User: The target is a ROXA-like winged helix domain-containing protein from Gammaproteobacteria: MPIMCCNVIQLGGNYYSDPDVPPRAHPADVLPQEMDKLREMMLELINQPEHFKQWFGEFISQSRHELDIAPPEPPYQPDEIYDALKQGDVLVRLGGLRVLRIGDDVYANGEKIDSPHRPALDALASNIALTAENFGDALEDPSFLAMLAALVNSGYWFFEG

The starting design is a 75-residue minibinder: SLSREERERLLALIRREYEEAKREGDDELIKALMVAYAVASQDEEAAMIAFLAVELGDLEEARRRFDAFLERERQ

Structure prediction before any mutation:
Amino acid sequence: MPIMCCNVIQLGGNYYSDPDVPPRAHPADVLPQEMDKLREMMLELINQPEHFKQWFGEFISQSRHELDIAPPEPPYQPDEIYDALKQGDVLVRLGGLRVLRIGDDVYANGEKIDSPHRPALDALASNIALTAENFGDALEDPSFLAMLAALVNSGYWFFEG
Amino acid sequence: SLSREERERLLALIRREYEEAKREGDDELIKALMVAYAVASQDEEAAMIAFLAVELGDLEEARRRFDAFLERERQ
């Protein structure tokens, strides 16, 4: 049962912190487990506001429907990603995959996607279908190719053609 | 993490604290309670409303939407 005896975010949660007070005569003075949980959540929000942004990105980018994940067999190596794009293959986002951009961060299906190649990352977030032109010079970075390979091998993106 | 009963009790508490924060005009508390509700409920609409208040800075619209959201949840 919730108890409305103090304002948790105004840090009223110290009302019961002194155990020397006899509690039986004042049952309303004993905060429930739910009040303690709310206090913890409020303190985390005050102290680490970036955690909500990350939680939101992860939460909202999760699919609400079963995804038709079909990882490639065999898995792509990063150089195979490069070769496919350079020969004109089109990289396509899996239908139903949620991809969000929040400030500088990109999230896909509950996972943050990180790269210093900001325009290439923005292209991934903004386009259903991508070609080598969308990625530009990022394709010359082995770390970016490894990231694309991981996305393709997870089944989140695939080559059509 | 939270059991269904624990979550429902927490959500009821947050709703009550939100109504008190509105009466007091405590905007920072209102925003924090919207976030707490979104996280505890795992509700997409509540999450969008909290994001509007906290990240986009439109507390007036967020409050209007949250009031409507809570009313629909009571029905």
């Amino acid at each position: 049962m919730p108890i409305m005896c103090c304002n948790v975010i105004q840090l009223g949660g110290n009302y019961y912190s002194d155990p020397d007070v006899p509690p039986r005569a004042h049952p309303a003075d004993v905060l429930p487990q739910e009040m303690d949980k709310l206090r913890e959540m409020m303190l985390e929000l005050i102290n680490q506001p970036e955690h909500f942004k990350q939680w939101f990105g992860e939460f909202i980018s999760q699919s609400r429907h079963e995804l038709d994940i079909a990882p490639p067999e065999p898995p792509y190596q990063p150089d195979e990603i490069y070769d496919a794009l350079k020969q004109g293959d089109v990289l396509v986002r899996l239908g139903g995959l949620r991809v969000l951009r929040i400030g500088d961060d990109v999230y896909a299906n509950g996972e943050k996607i990180d790269s210093p190649h900001r325009p290439a990352l923005d292209a991934l977030a903004s386009n259903i279908a991508l070609t080598a032109e969308n990625f530009g010079d990022a394709l010359e970075d082995p770390s970016f190719l490894a990231m694309l390979a991981a996305l393709v091998n997870s089944g989140y993106w695939f080559f059509e053609g | 993490s939270l059991s269904r009963e624990e979550r429902e009790r927490l959500l009821a508490l947050i709703r009550r604290e939100y109504e008190e924060a509105k009466r007091e005009g405590d905007d920072e508390l209102i925003k924090a309670l919207m976030v707490a509700y979104a996280v505890a409920s795992q509700d997409e609409e509540a999450a969008m409303i909290a994001f509007l208040a906290v990240e986009l800075g439109d507390l007036e619209e967020a409050r209007r939407r949250f009031d409507a959201f809570l009313e629909r949840e009571r029905q």

Where do they meet?

Reply: On a largely hydrophobic, helical surface. Binder helix 1 lies against target M35 and L38, helix 2 against target M42, L45 and W55, and helix 3 against the target's aromatic cluster of F52, W55, F56 and F59. All structures and binding effects here are computed, not measured.

User: Call the best design so far the parent. Is the L33A version predicted to be a better binder than the parent?

Reply: Binder L33, in helix 2, only grazes target L38 and M42. Yes, the variant is predicted to bind far better, and it becomes the parent. A33 just brushes target M42, but the pose shifts. Binder E17 now meets target M35 and forms a salt bridge with target R39, while binder R9, L10 and L13 lose some packing. The smaller side chain may let the helices settle more favorably.

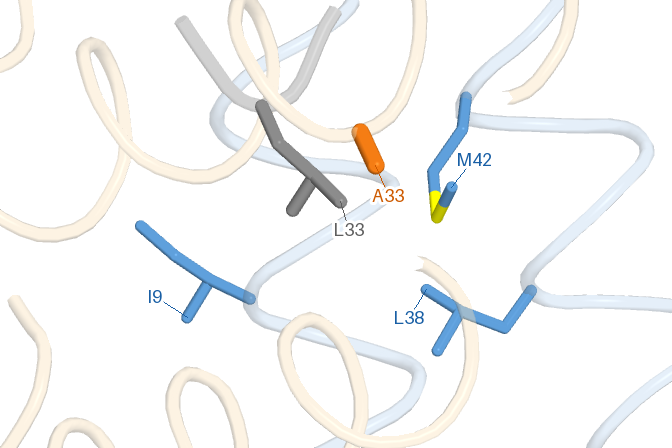
L33A beside target I9, L38 and M42, with the old side chain gray, the new one orange and target residues blue. The close-ups each come from a single predicted structure, whose polar contacts are dashed; a bond that most other predictions lack is treated as absent in the text.

User: True or false: L13P would cost some predicted binding.

Reply: Binder L13, in helix 1, rests on target V30. False; predicted binding is retained, and the parent stays. P13 meets target Y16, and binder F51 picks up target F52. Proline usually strains a helix, so these contacts may be offsetting a cost.

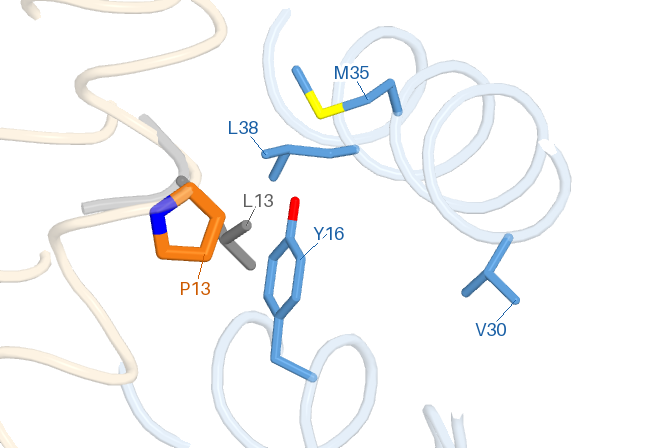
L13P with target Y16, V30, M35 and L38.

User: K31R: good idea or bad idea for modelled binding?

Reply: Binder K31, in helix 2, scarcely reaches target I46. Neither, really. Modelled binding holds steady, so the swap is not kept. R31 is just as peripheral, though binder E28 gains contact with target L43. Exchanging long, positive side chains at the rim probably changes little.

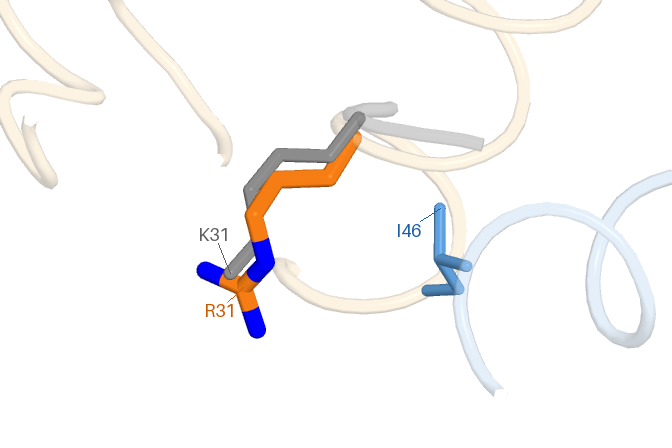
K31R beside target I46.

User: Is the version with E44A and F51K predicted to bind better than the parent?

Reply: Both sit in binder helix 3. E44 lies against target F59 and I60 and forms salt bridges with target R64 and R98, while F51 covers target F56 and I102. No, it is predicted to be a far poorer binder, and the parent stands. A44 loses both bridges and most of its packing, K51 keeps only target F56, and binder V54 leaves target F52. Lost charge pairing and lost hydrophobic cover could both matter, but this trial cannot separate them.

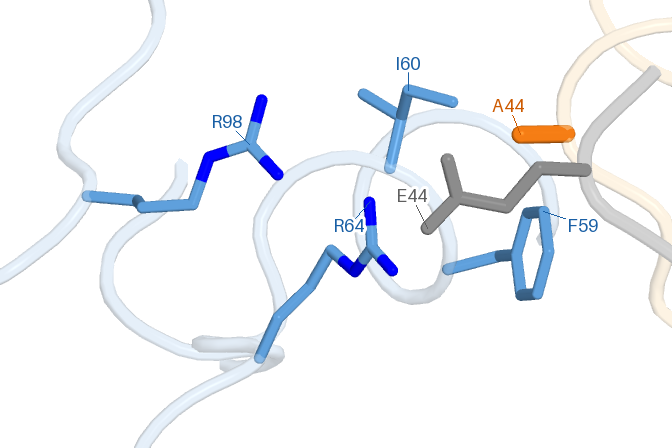
E44A with target F59, I60, R64 and R98.

User: True or false: F51R with E55V would weaken computed binding.

Reply: Binder F51 contacts target F56 and I102, and binder E55, a turn further along, leans on target K53. True, computed binding falls, and neither swap is kept. R51 touches target F52 and F56 but not I102, and V55 touches target F52 and K53. As with lysine, a charged side chain at 51 may suit this greasy patch poorly, though neither trial tests that alone.

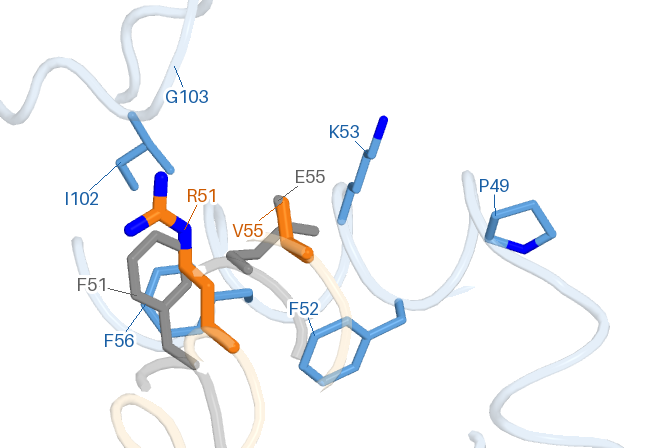
F51R and E55V with target F52, K53, F56 and I102.

User: E17L plus V39I: good idea or bad idea?

Reply: Binder E17, in helix 1, lies on target M35, R39 and M42, pairing with the arginine's charge. Binder V39, in helix 2, touches target C5 and W55. Good idea; predicted affinity rises, and both swaps join L33A in the parent. L17 adds target L38, and I39 adds target L45. Binder E20 takes over the bridge to target R39, while binder L10 and L13 regain target L38 and M35, respectively. The pair seems to extend hydrophobic packing without giving up a charge pair, though neither swap can be credited alone.

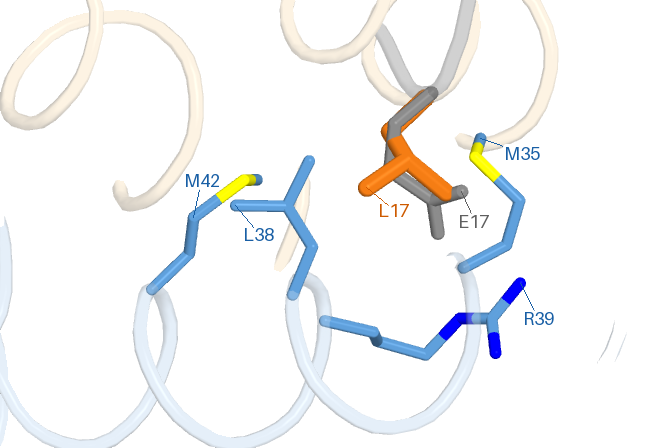
E17L among target M35, L38, R39 and M42.

User: Is the version with L2W and A33Y expected to be a better binder than this parent?

Reply: Binder L2, in the opening loop, touches target I9, and binder A33 skims target M42. No, it is modelled as much poorer, and the parent stays. W2 finds no lasting contact, and Y33 presses on target M42. The pose moves, taking binder L17 off target R39 and M42, and binder E28 off target I46. Bulk at 33 may disturb the fit, consistent with alanine beating leucine there, but L2W could contribute.

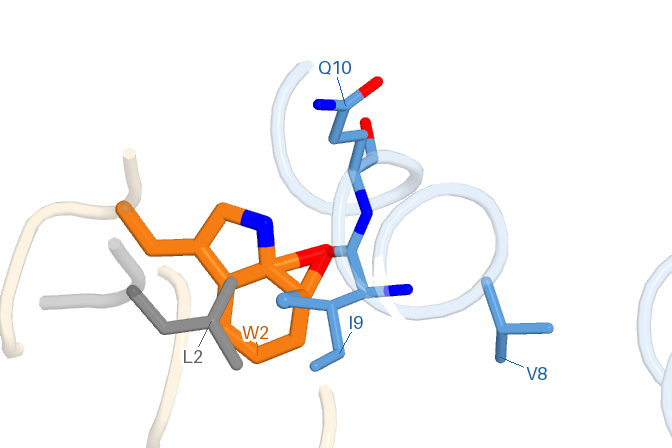
L2W near target V8, I9 and Q10.

User: True or false: R16E with A32R would lower predicted binding.

Reply: Binder R16, in helix 1, grazes target P27 and M35. Binder A32, in helix 2, nestles against target M42, L43 and I46. True, predicted binding drops, so both are discarded. E16 has no stable contact, while R32 hydrogen-bonds to the backbone of target I46 and reaches target P49. The binder shifts and gains contacts near its N-terminus, but its L17 loses target M35, L38 and R39. Arginine may be too large for the alanine's place, although its effect is not isolated.

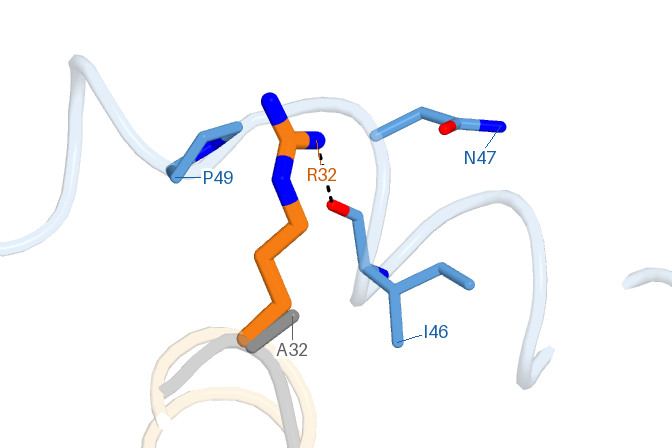
A32R with target I46, N47 and P49, the old binder laid onto the new pose.

User: E6D: good or bad for computed binding?

Reply: Binder E6, in helix 1, has no consistent target contact. Neither; computed binding holds, as does the parent. D6 also stays clear of the target. The bridge from binder R9 to target E34 disappears, suggesting that it contributes little.

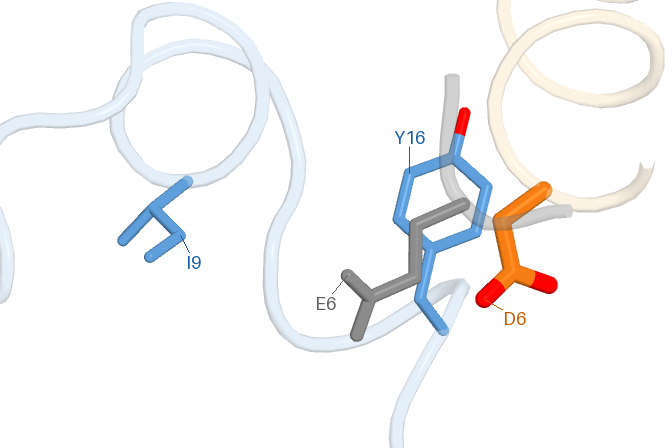
E6D with target I9 and Y16.

User: Is A36L predicted to make a better binder than the parent?

Reply: Binder A36, in helix 2, sits against target M42. No, it is predicted to bind less well, and alanine stays. L36 reaches target V8, L38, M42 and L45, but binder L13 loses target M35, and binder E28 loses target I46. Binder R9 also leaves target E34 and nears the like-charged target R24. The leucine probably wins its contacts at the expense of the surrounding fit.

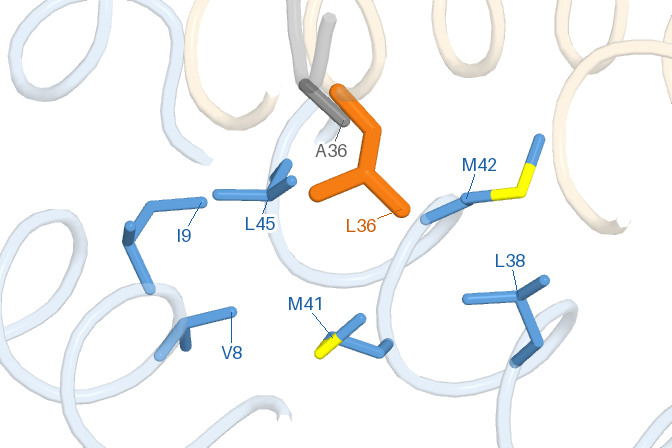
A36L among target V8, L38, M42 and L45.

User: True or false: E5A would give up some modelled binding.

Reply: Binder E5, early in helix 1, has no regular partner on the target. False; binding is expected to be retained, and the parent is unchanged. A5 has no partner either, which likely explains the tolerance.

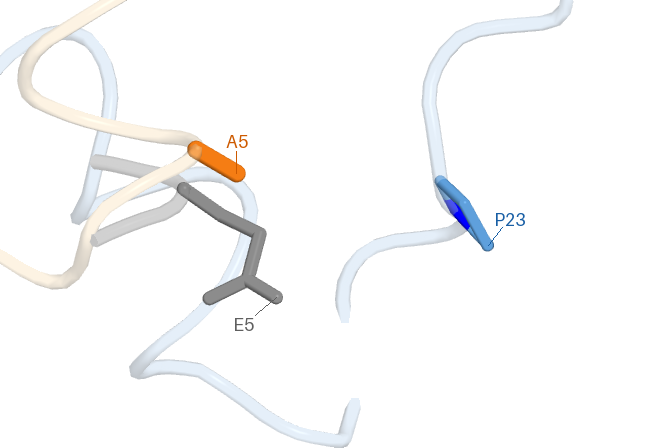
E5A with target P23.

User: A12S plus A47L: good idea or bad idea?

Reply: Binder A12, in helix 1, makes no lasting target contact, while binder A47, in helix 3, tucks against target W55, F56 and F59. Bad idea; modelled binding drops sharply, and the parent stays. S12 remains off the interface. L47 adds target F52 and I60, but binder A38 loses target W55, and binder E44 loses target F59. Leucine is the likelier culprit, perhaps propping its neighbors away from the aromatic rings.

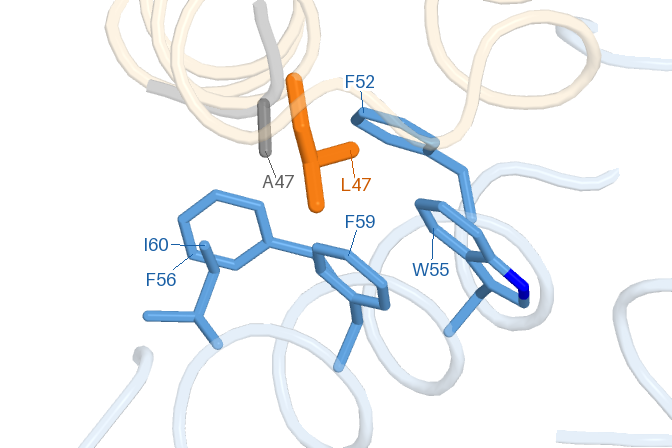
A47L with target F52, W55, F56, F59 and I60.

User: Is the version with A47V and A50E modelled as a better binder?

Reply: Binder A47 faces target W55, F56 and F59, and binder A50, a turn along, touches target F52. No, it is predicted to be far poorer and is set aside. No reliable pose emerges, so contacts cannot explain the result. A branched valine might crowd the rings, and glutamate might bury an unpaired charge.

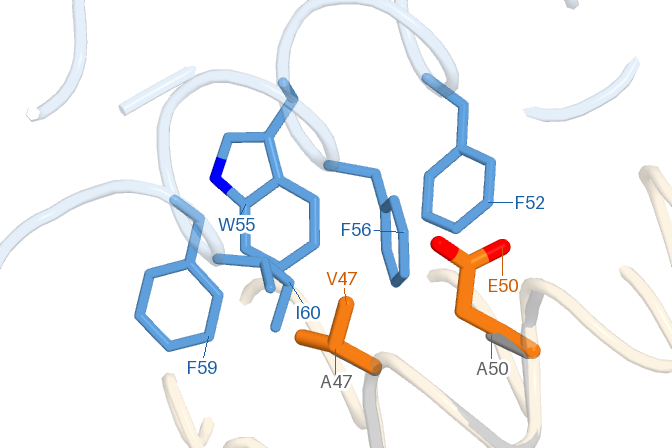
A47V and A50E laid onto the parent's pose, with target F52, W55, F56, F59 and I60.

User: True or false: E55S would cost some predicted binding.

Reply: Binder E55, in helix 3, rests against target K53. False; predicted binding is about the same, and the parent remains. S55 merely brushes target F52. Elsewhere, binder E6 meets target Y16, and binder R9 trades its bridge to target E34 for hydrogen bonds to the backbone of target P27 and D29. Glutamate seems dispensable at 55, which points tentatively to F51R in the earlier pairing with E55V.

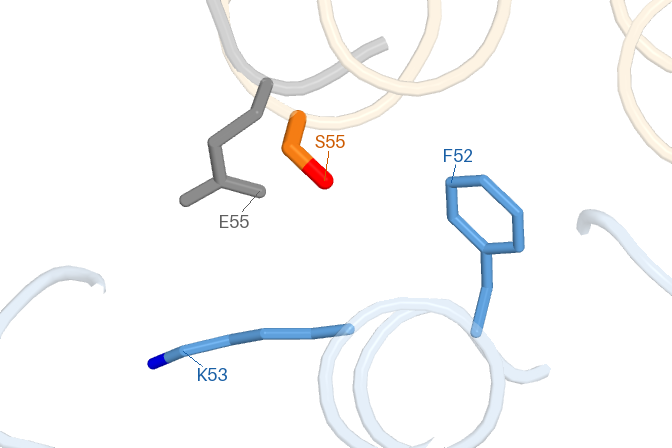
E55S beside target F52 and K53.

User: Q42K: good idea or bad idea?

Reply: Binder Q42, in the loop between helices 2 and 3, lies on target F59. Neither, really. Computed binding is level, and the swap is not carried forward. K42 keeps that contact, probably because either side chain can lay its methylene groups on the ring.

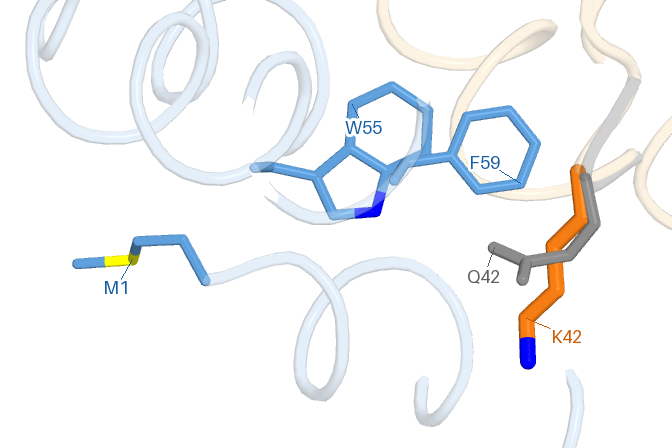
Q42K with target M1, W55 and F59.

User: Is L17E with A47I expected to improve on the parent?

Reply: Binder L17 contacts target M35, L38, R39 and M42, and binder A47 sits in the target's aromatic cluster. No, predicted binding is much weaker, and the parent stands. The pose is too uncertain to read contacts from. L17E undoes half of an earlier favorable pair, and isoleucine adds bulk at 47, so either could hurt.

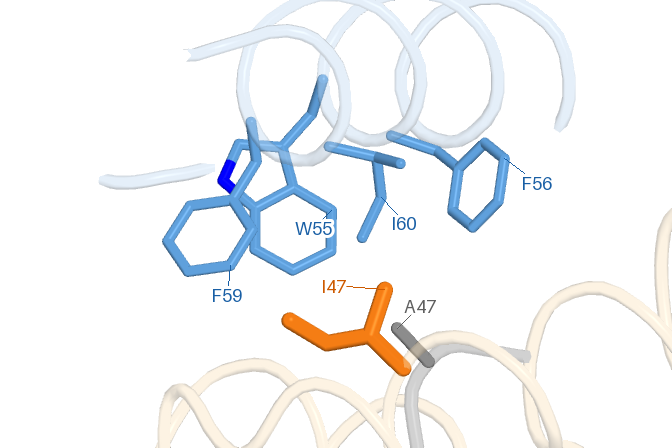
A47I with target W55, F56, F59 and I60.

User: True or false: E20K with A47K would reduce computed binding.

Reply: Binder E20, in helix 1, pairs with target R39, and binder A47 meets target W55, F56 and F59. True, the predicted loss is large, and neither swap is kept. Again there is no trustworthy pose to interpret. K20 might repel target R39, while K47 would bring both length and charge to a close hydrophobic contact.

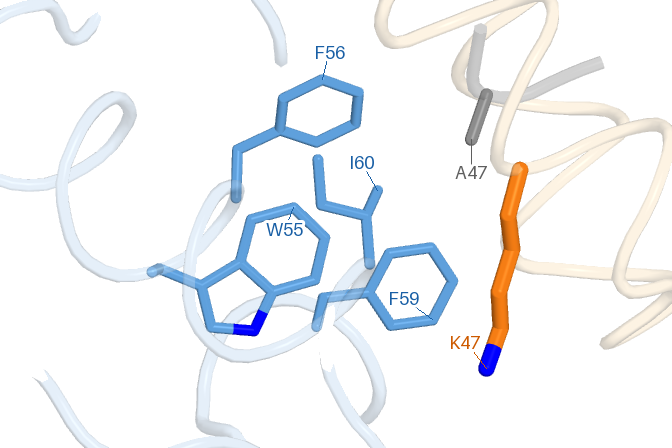
A47K with target W55, F56, F59 and I60.

User: Which design comes out best overall?

Reply: The one carrying L33A, E17L and V39I. It is predicted to bind far better than the start, with a confidently modelled interface.

Its sequence is: SLSREERERLLALIRRLYEEAKREGDDELIKAAMVAYAIASQDEEAAMIAFLAVELGDLEEARRRFDAFLERERQ

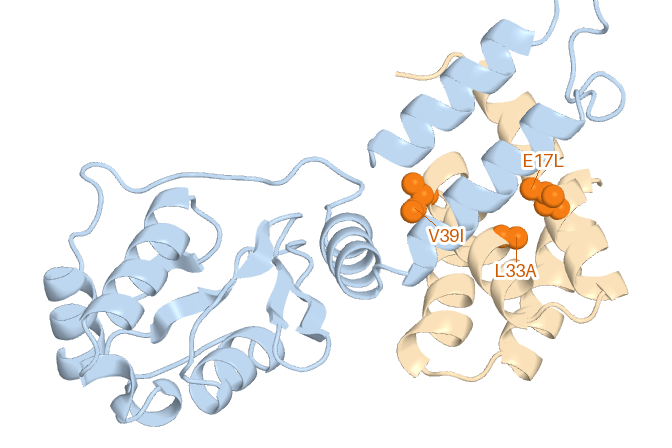
The final complex, with the target pale blue, the binder pale orange and side chains that differ from the start as orange spheres.

User: What does this target want from a binder?

Reply: The predictions favor a hydrophobic face that mixes large and small side chains. Binder L10, L13, I14 and L17 cover the patch around target M35, L38 and M42. Binder V35 and I39 supply aliphatic packing around target L45, and binder F51 sets an aromatic ring against target F52, F56 and I102. Acidic residues complement the target's arginines, with binder E20 at target R39 and binder E44 at target R64 and R98.

Alanine is favored at binder positions 32, 33, 36, 47 and 50. Single swaps support this at 33 and 36, while the other positions rest on paired swaps, including consistently large predicted losses whenever 47 grows. Binder positions 5, 6, 13, 31, 42 and 55 tolerate the single swaps tried, without gain.

The predictions argue against enlarging those alanines, putting charge into the target's aromatic cluster, or removing the acid at binder position 44. A larger side chain appears to help only when its neighbors can keep their own contacts.